User: What surface does this minibinder cover on its target, an N-acetylmuramoyl-L-alanine amidase family protein from Lactobacillaceae?

Target: MDRNDKGIAVTGKQEINGQTYYFNADGKQVKNDFKELPDGSWLYLNDKGIAVTGKQEINGQTYYFNADGKQVKENIVKNPNGTINYYEGKNGRMLKNDFGELPNGSWVYLDNNGDAVTGEQIIRGKKMCFMSDGIQVKGKSVLGSDGKYHYYDANSGVELS

Starting binder: PEVLDDDEFAEQMFKDAREELAEAGGSTQPSDVKKLALEMIKEIMGEEAFDRSDWSSKIDALI

Model: It covers strands and loops near the end of the target chain. A short binder strand pairs with the target backbone, Glu2 with Leu143 and Leu4 with Ser141. From the binder's helices, Phe9, Gln12, Met13 and Ile44 gather around the target's Tyr149, while Met45 and Ala49 meet its Tyr151. All structures and binding outcomes here are computed, not measured.

User: What happens with Phe9Gln and Arg52His in the binder?

Model: This candidate ranks worse than the starting design, which is the current parent. Phe9 rests against the target's Ser141 and Tyr149, and Arg52 forms a salt bridge with its Asp153. Glutamine is more polar and histidine usually uncharged, so either could cost an interaction, but no reliable pose emerges to show which.

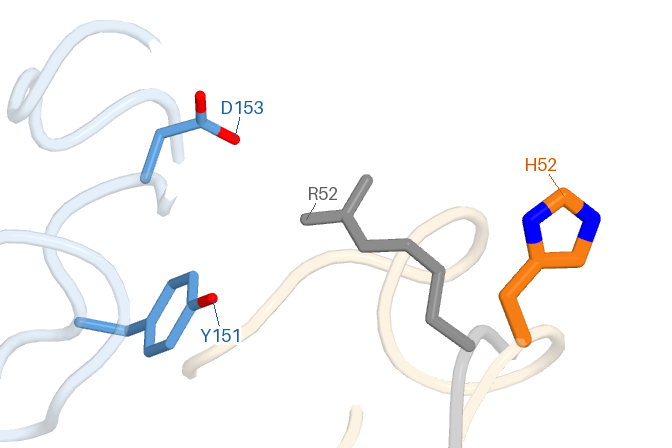
Arg52His overlaid on the parent's pose near Tyr151 and Asp153, with the old side chain gray, the new one orange and target residues blue. These views use one predicted model apiece and draw its polar contacts as dashes; the description keeps to bonds found in a majority of the models.

User: And Glu2Arg, Phe9His and Ala49Pro?

Model: They are predicted to weaken binding, and the candidate's placement is uncertain. Arginine reverses a charge on the pairing strand, histidine brings polarity beside the target's Tyr149, and proline may distort the helix facing its Tyr151. Their effects cannot be separated.

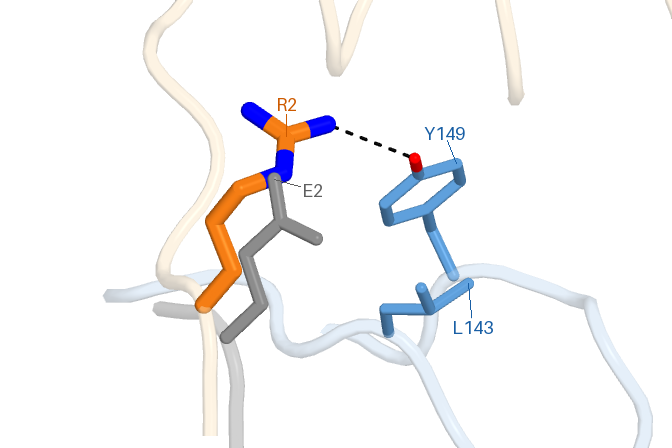
Glu2Arg with the target's Leu143 and Tyr149.

User: What about Phe9Leu with Gln12Lys?

Model: The calculation strongly favors this pair, which becomes the parent. Leu9 keeps contact with the target's Ser141 but leaves Tyr149, while Lys12 lies against that ring as glutamine did. The binder's Glu2 gains a hydrogen bond to Tyr149 and packing with Leu143, although Pro1 and Val3 lose some contacts. A smaller hydrophobic residue may let the strand settle differently, but neither change is tested alone.

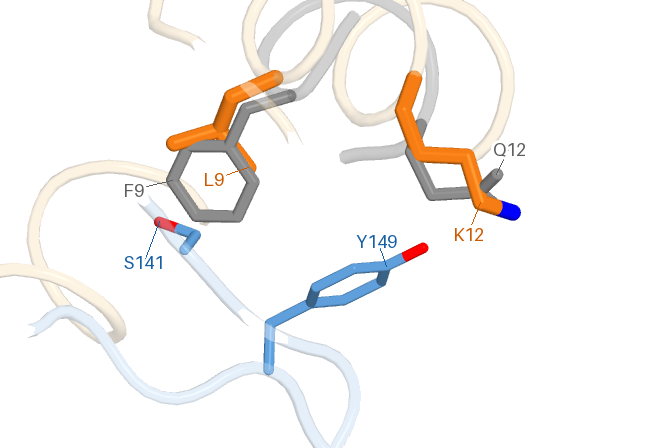
Phe9Leu and Gln12Lys with the target's Ser141 and Tyr149.

User: How do Glu2Ser, Leu9Asn and Lys12Tyr compare with that?

Model: They rank far worse, with no dependable pose. Serine probably cannot reach the target's Tyr149 as Glu2 does, asparagine makes the contact with its Ser141 polar, and tyrosine puts a bulky ring where Lys12 meets Tyr149. Any of these could contribute.

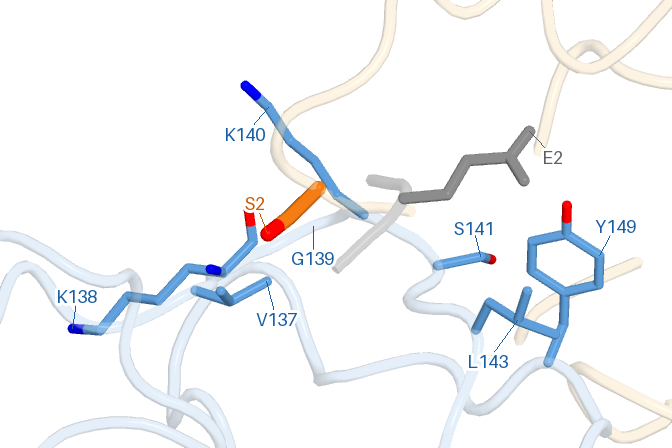
Glu2Ser overlaid on the parent's pose, with target residues including Ser141, Leu143 and Tyr149.

User: Suppose the changes are Pro1Leu, Leu9Met and Lys12Gly.

Model: Binding is predicted to weaken sharply, and the binder has no clear position. In the parent, Pro1 only grazes the target's Val142 and Leu143, and Leu9 meets Ser141. Glycine removes the side chain lying against Tyr149 and tends to destabilize helices, making it a plausible but unproven cause.

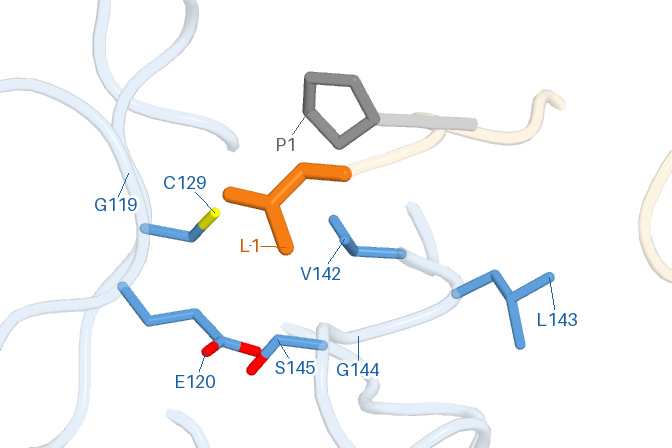
Pro1Leu with target residues including Cys129, Val142 and Leu143.

User: What does Val3Tyr do alone?

Model: It is predicted to impair binding. Val3 touches the target's Lys140 and Val142. Tyrosine keeps Val142 and reaches Met131 and Val137, but gives up Lys140, and the neighboring Glu2 loses its packing with Leu143. The larger ring may unsettle the paired strand despite its wider reach.

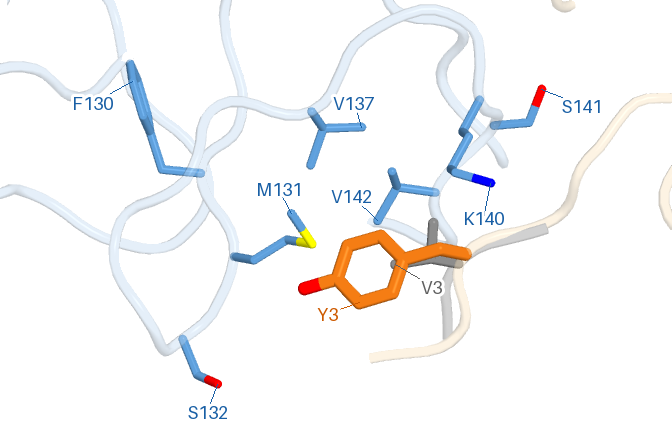
Val3Tyr with target residues including Met131, Val137, Lys140 and Val142.

User: And Ile44Ser?

Model: This candidate ranks better and takes over as parent. Isoleucine rests against the target's Tyr149, whereas serine hydrogen bonds to that residue's backbone. Nearby contacts shift too: the binder's Leu9 moves from Ser141 to Tyr149, and Glu48 and Ala49 gain Leu160, while Met45 leaves Tyr151 and Glu2 loses packing with Leu143. A small hydroxyl side chain seems to suit the available backbone and may let the helices reseat.

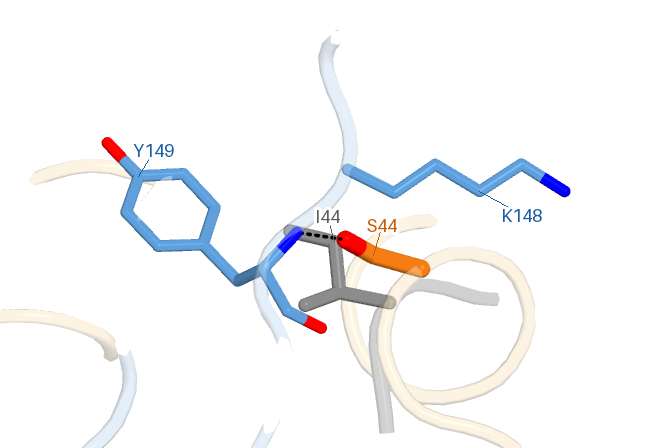
Ile44Ser near the target's Lys148 and Tyr149, with the old binder laid onto the new pose.

User: How does Leu4Lys fare with Glu47Met and Glu48Gln?

Model: The set is heavily disfavored by the calculation, and its pose is unresolved. Leu4 pairs with the target's Ser141 and leans on Tyr149, where a charge may fit poorly. The other changes remove negative charges near the target's chain end, where Glu47 brushes Ser161 and Glu48 contacts Leu160 and Ser161. Either region could be responsible.

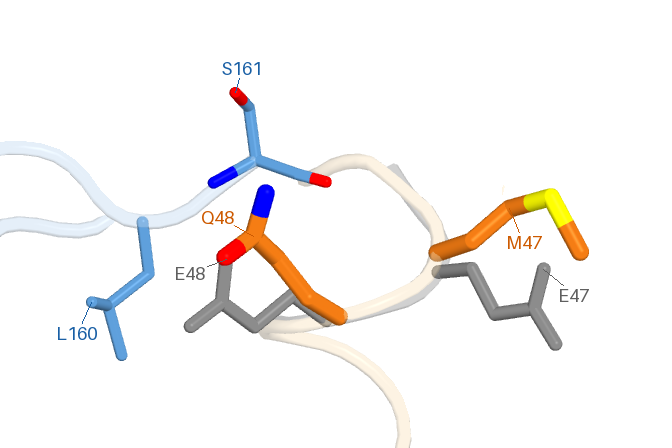
Glu48Gln and Glu47Met overlaid on the parent's pose beside the target's Leu160 and Ser161.

User: What about Glu2Ala, Glu43Gly and Ala49Ile?

Model: Together they rank far below the parent, without a trustworthy pose. Alanine cannot supply Glu2's side-chain hydrogen bond to the target's Tyr149. Glycine may loosen the helix where Glu43 skims Lys148, and isoleucine adds bulk where Ala49 meets Tyr151 and Leu160.

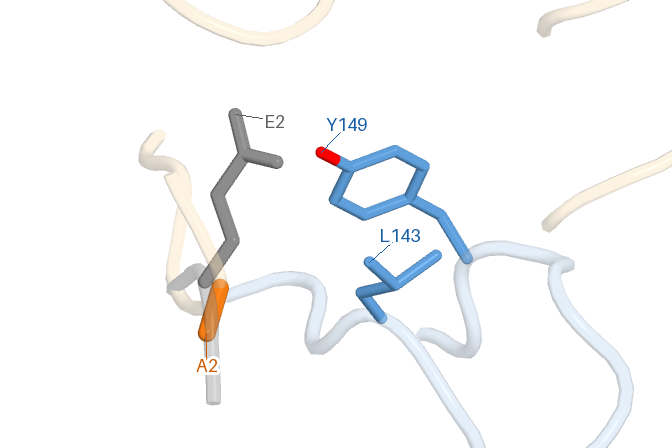
Glu2Ala with the target's Leu143 and Tyr149.

User: What is the effect of Arg52Lys?

Model: It is predicted to weaken binding greatly. In this parent, Arg52 lies against the target's Tyr151, while the lysine version cannot be placed with confidence. Both are positive, so charge alone appears insufficient. Arginine's flat guanidinium group may suit the aromatic ring better.

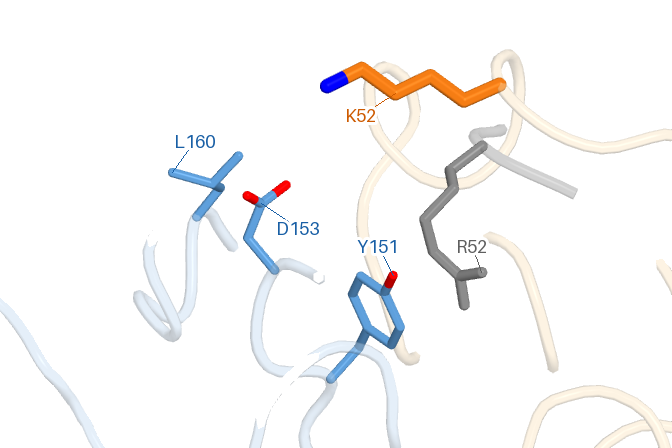
Arg52Lys with the target's Tyr151, Asp153 and Leu160.

User: And Lys12Ser, Glu43Leu and Glu47Ala together?

Model: The calculation strongly disfavors them and settles on no reliable arrangement. Serine shortens a side chain that contacts the target's Tyr149. The two glutamates touch its Lys148 and Ser161 only lightly, though their charges could still matter. No single cause stands out.

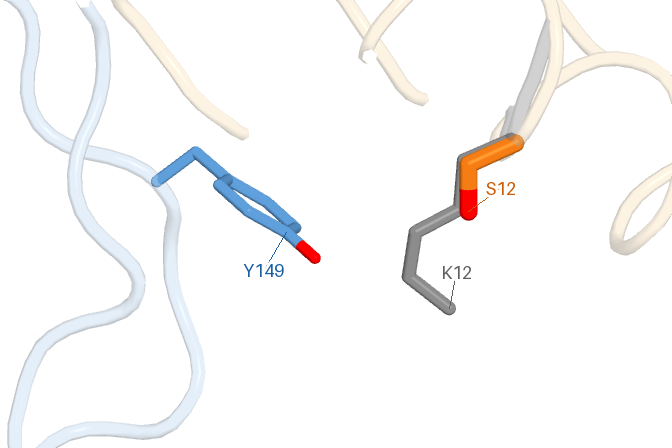
Lys12Ser overlaid on the parent's pose beside the target's Tyr149.

User: What comes of Pro1Val, Gly46Leu and Glu47Leu?

Model: The candidate ranks about level with the parent, which stays. Leu46 meets the target's Ser161 more fully than glycine does, Leu47 remains marginal there, and Val1 has less contact with Val142 than proline. The binder's Glu43 gains a hydrogen bond to Lys148, and Ser44 now bonds to Tyr149 through its backbone, but Ala49 loses Tyr151 and Leu160. Gains and losses may cancel.

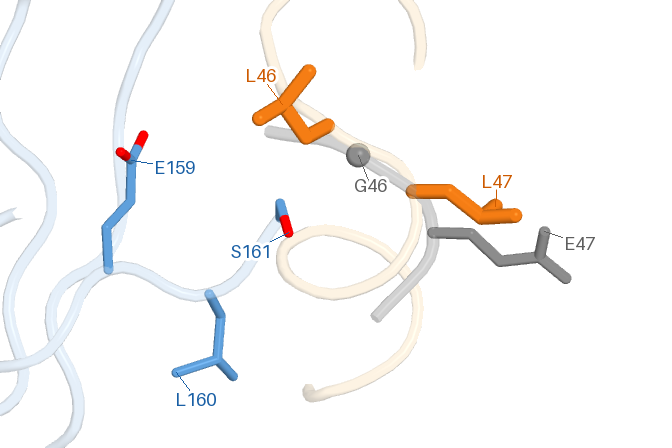
Gly46Leu and Glu47Leu with the target's Glu159, Leu160 and Ser161.

User: What about Leu9Met by itself?

Model: Predicted binding is essentially unchanged, so Leu9 stays. Methionine touches the target's Tyr149 just as leucine does, and a new salt bridge from the binder's Glu43 to Lys148 brings no evident benefit. Either hydrophobic side chain seems acceptable, hinting that the earlier set containing Leu9Met suffers from its other changes, although its parent differs.

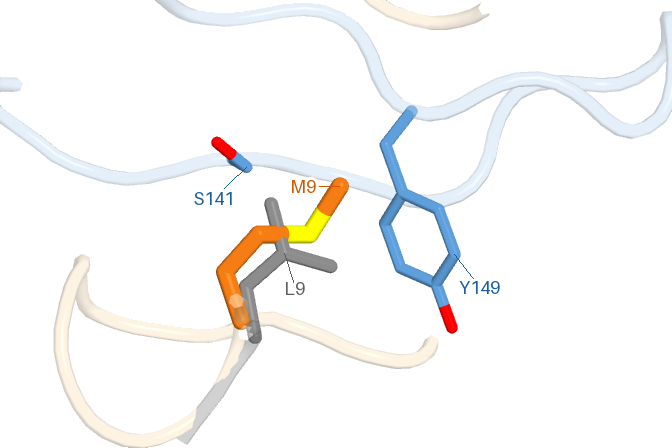
Leu9Met with the target's Ser141 and Tyr149.

User: How do Asp7Glu and Ser57Glu fare?

Model: They rank much worse. Neither position has a persistent target contact before or after, and the only difference at the interface is that the binder's Glu2 gains packing with Leu143. The contacts do not explain this result.

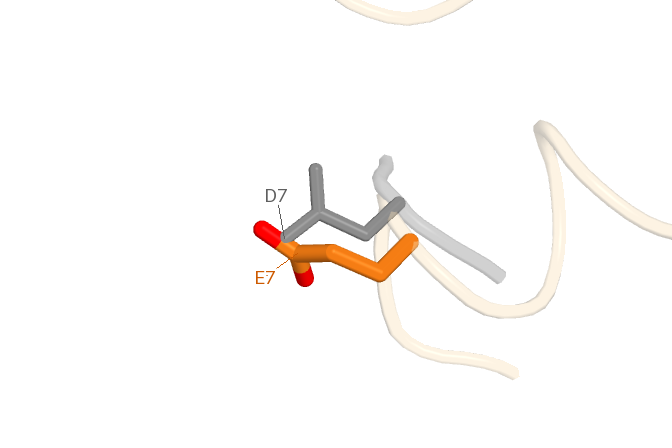
Asp7Glu, with the old binder laid onto the new pose and no target residue close enough to draw.

User: And Ala49Ile on its own?

Model: It is predicted to impair binding severely. Alanine touches both Tyr151 and Leu160 on the target. Isoleucine keeps only Tyr151, and the binder's Glu48 loses Leu160 as well. The branched side chain probably holds the helix away from that loop, which may also contribute to the earlier result with this change.

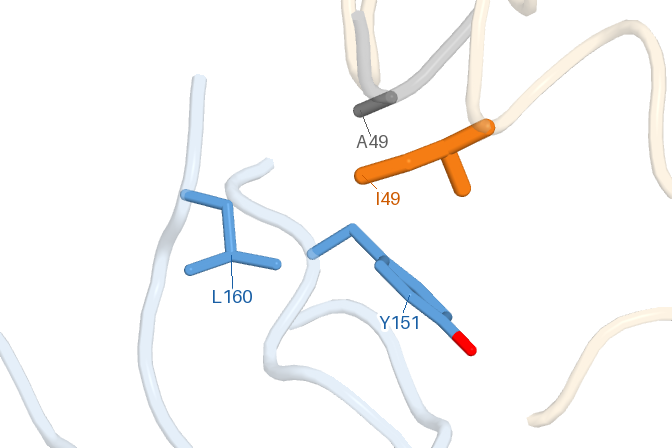
Ala49Ile with the target's Tyr151 and Leu160.

User: What happens with Glu2Leu and Arg52Glu?

Model: This pair is strongly disfavored, and its binding geometry is uncertain. Leucine cannot make Glu2's hydrogen bond to the target's Tyr149. Glutamate replaces the arginine against Tyr151 and puts a negative charge near Asp153. The result fits the sensitivity seen with Arg52Lys, though both changes may matter.

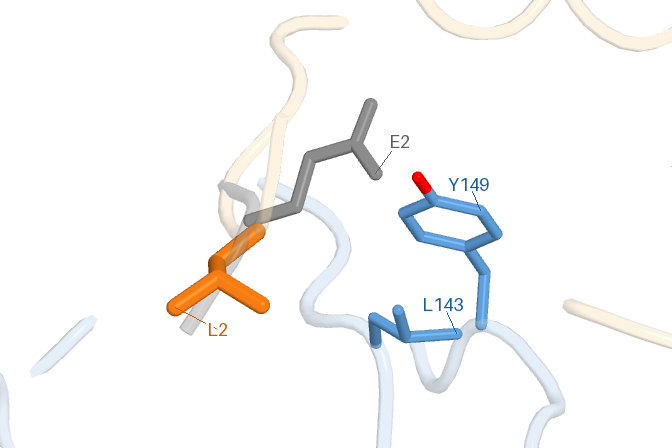
Glu2Leu with the target's Leu143 and Tyr149.

User: And Leu4Ser with Ala49Ile?

Model: They rank far worse, with no convincing pose. Serine could still pair with the target's Ser141 through its backbone, but offers little to replace leucine against Tyr149. Since Ala49Ile is strongly disfavored alone, the cost of Leu4Ser remains unknown.

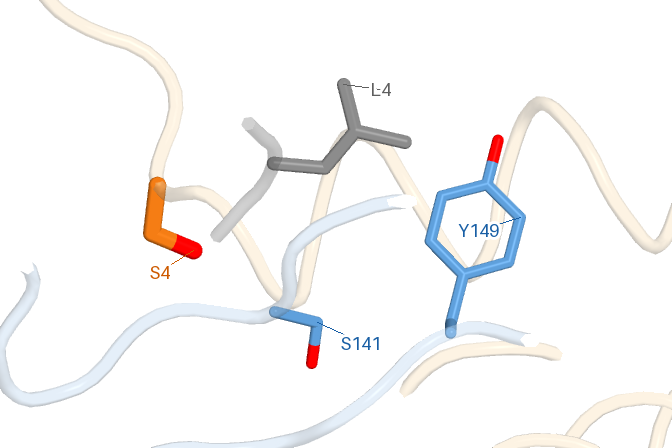
Leu4Ser overlaid on the parent's pose near the target's Ser141 and Tyr149.

User: What about Pro1Met, Leu4Phe and Ser31Glu?

Model: These are predicted to strengthen binding and are carried forward. Proline contacts the target's Val142, while methionine also reaches Cys129 and Met131. Phe4 preserves leucine's backbone bond to Ser141 and its contact with Tyr149, and position 31 has no lasting target contact either way. The binder's Glu2 trades its Tyr149 interactions for packing with Leu143, and Val3 loses Val142. Fuller hydrophobic coverage may explain the gain, but no change is isolated.

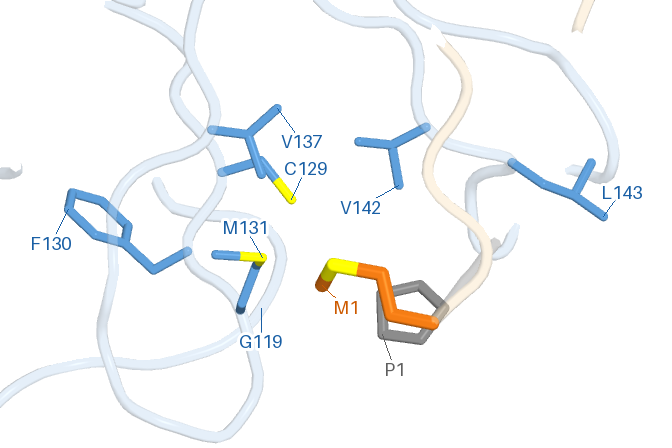
Pro1Met with target residues including Cys129, Met131 and Val142.

User: Which design is best overall?

Model: That last candidate, which ranks far better than the start and has a confidently predicted interface. It carries Pro1Met, Leu4Phe, Phe9Leu, Gln12Lys, Ser31Glu and Ile44Ser.

Final binder: MEVFDDDELAEKMFKDAREELAEAGGSTQPEDVKKLALEMIKESMGEEAFDRSDWSSKIDALI

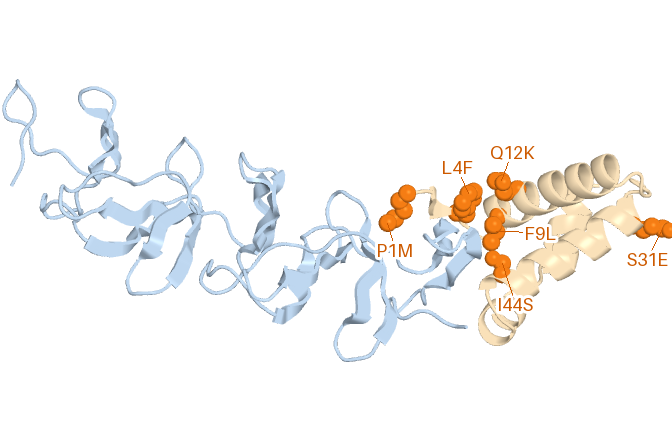
The whole final complex, with the target pale blue, the binder pale orange and side chains that differ from the start as orange spheres.

User: So what does this target want from a binder?

Model: The predictions favor a short strand pairing with the target's Ser141 and Leu143 through binder positions 4 and 2. Glu2 persists throughout, though its replacements are only tested in combination. Valine is preferred to tyrosine at position 3, and Met1 covers the hydrophobic patch of Cys129, Met131 and Val142.

Around the target's Tyr149, they favor hydrophobic side chains: phenylalanine or leucine at binder position 4, leucine or methionine at 9, and the unchanged Met13. At 44, a small serine bonding to the target backbone is preferred to isoleucine. Lys12 arrives with a favored pair but makes no steady contact in the final model.

Near the target's Tyr151 and Leu160, they favor a small alanine at binder position 49 and arginine at 52, with Glu47 and Glu48 meeting Ser161. The clearest things to avoid are bulk at 3 or 49 and lysine at 52. Polar replacements at 4 or 9 also appear only in disfavored candidates, though always alongside other changes.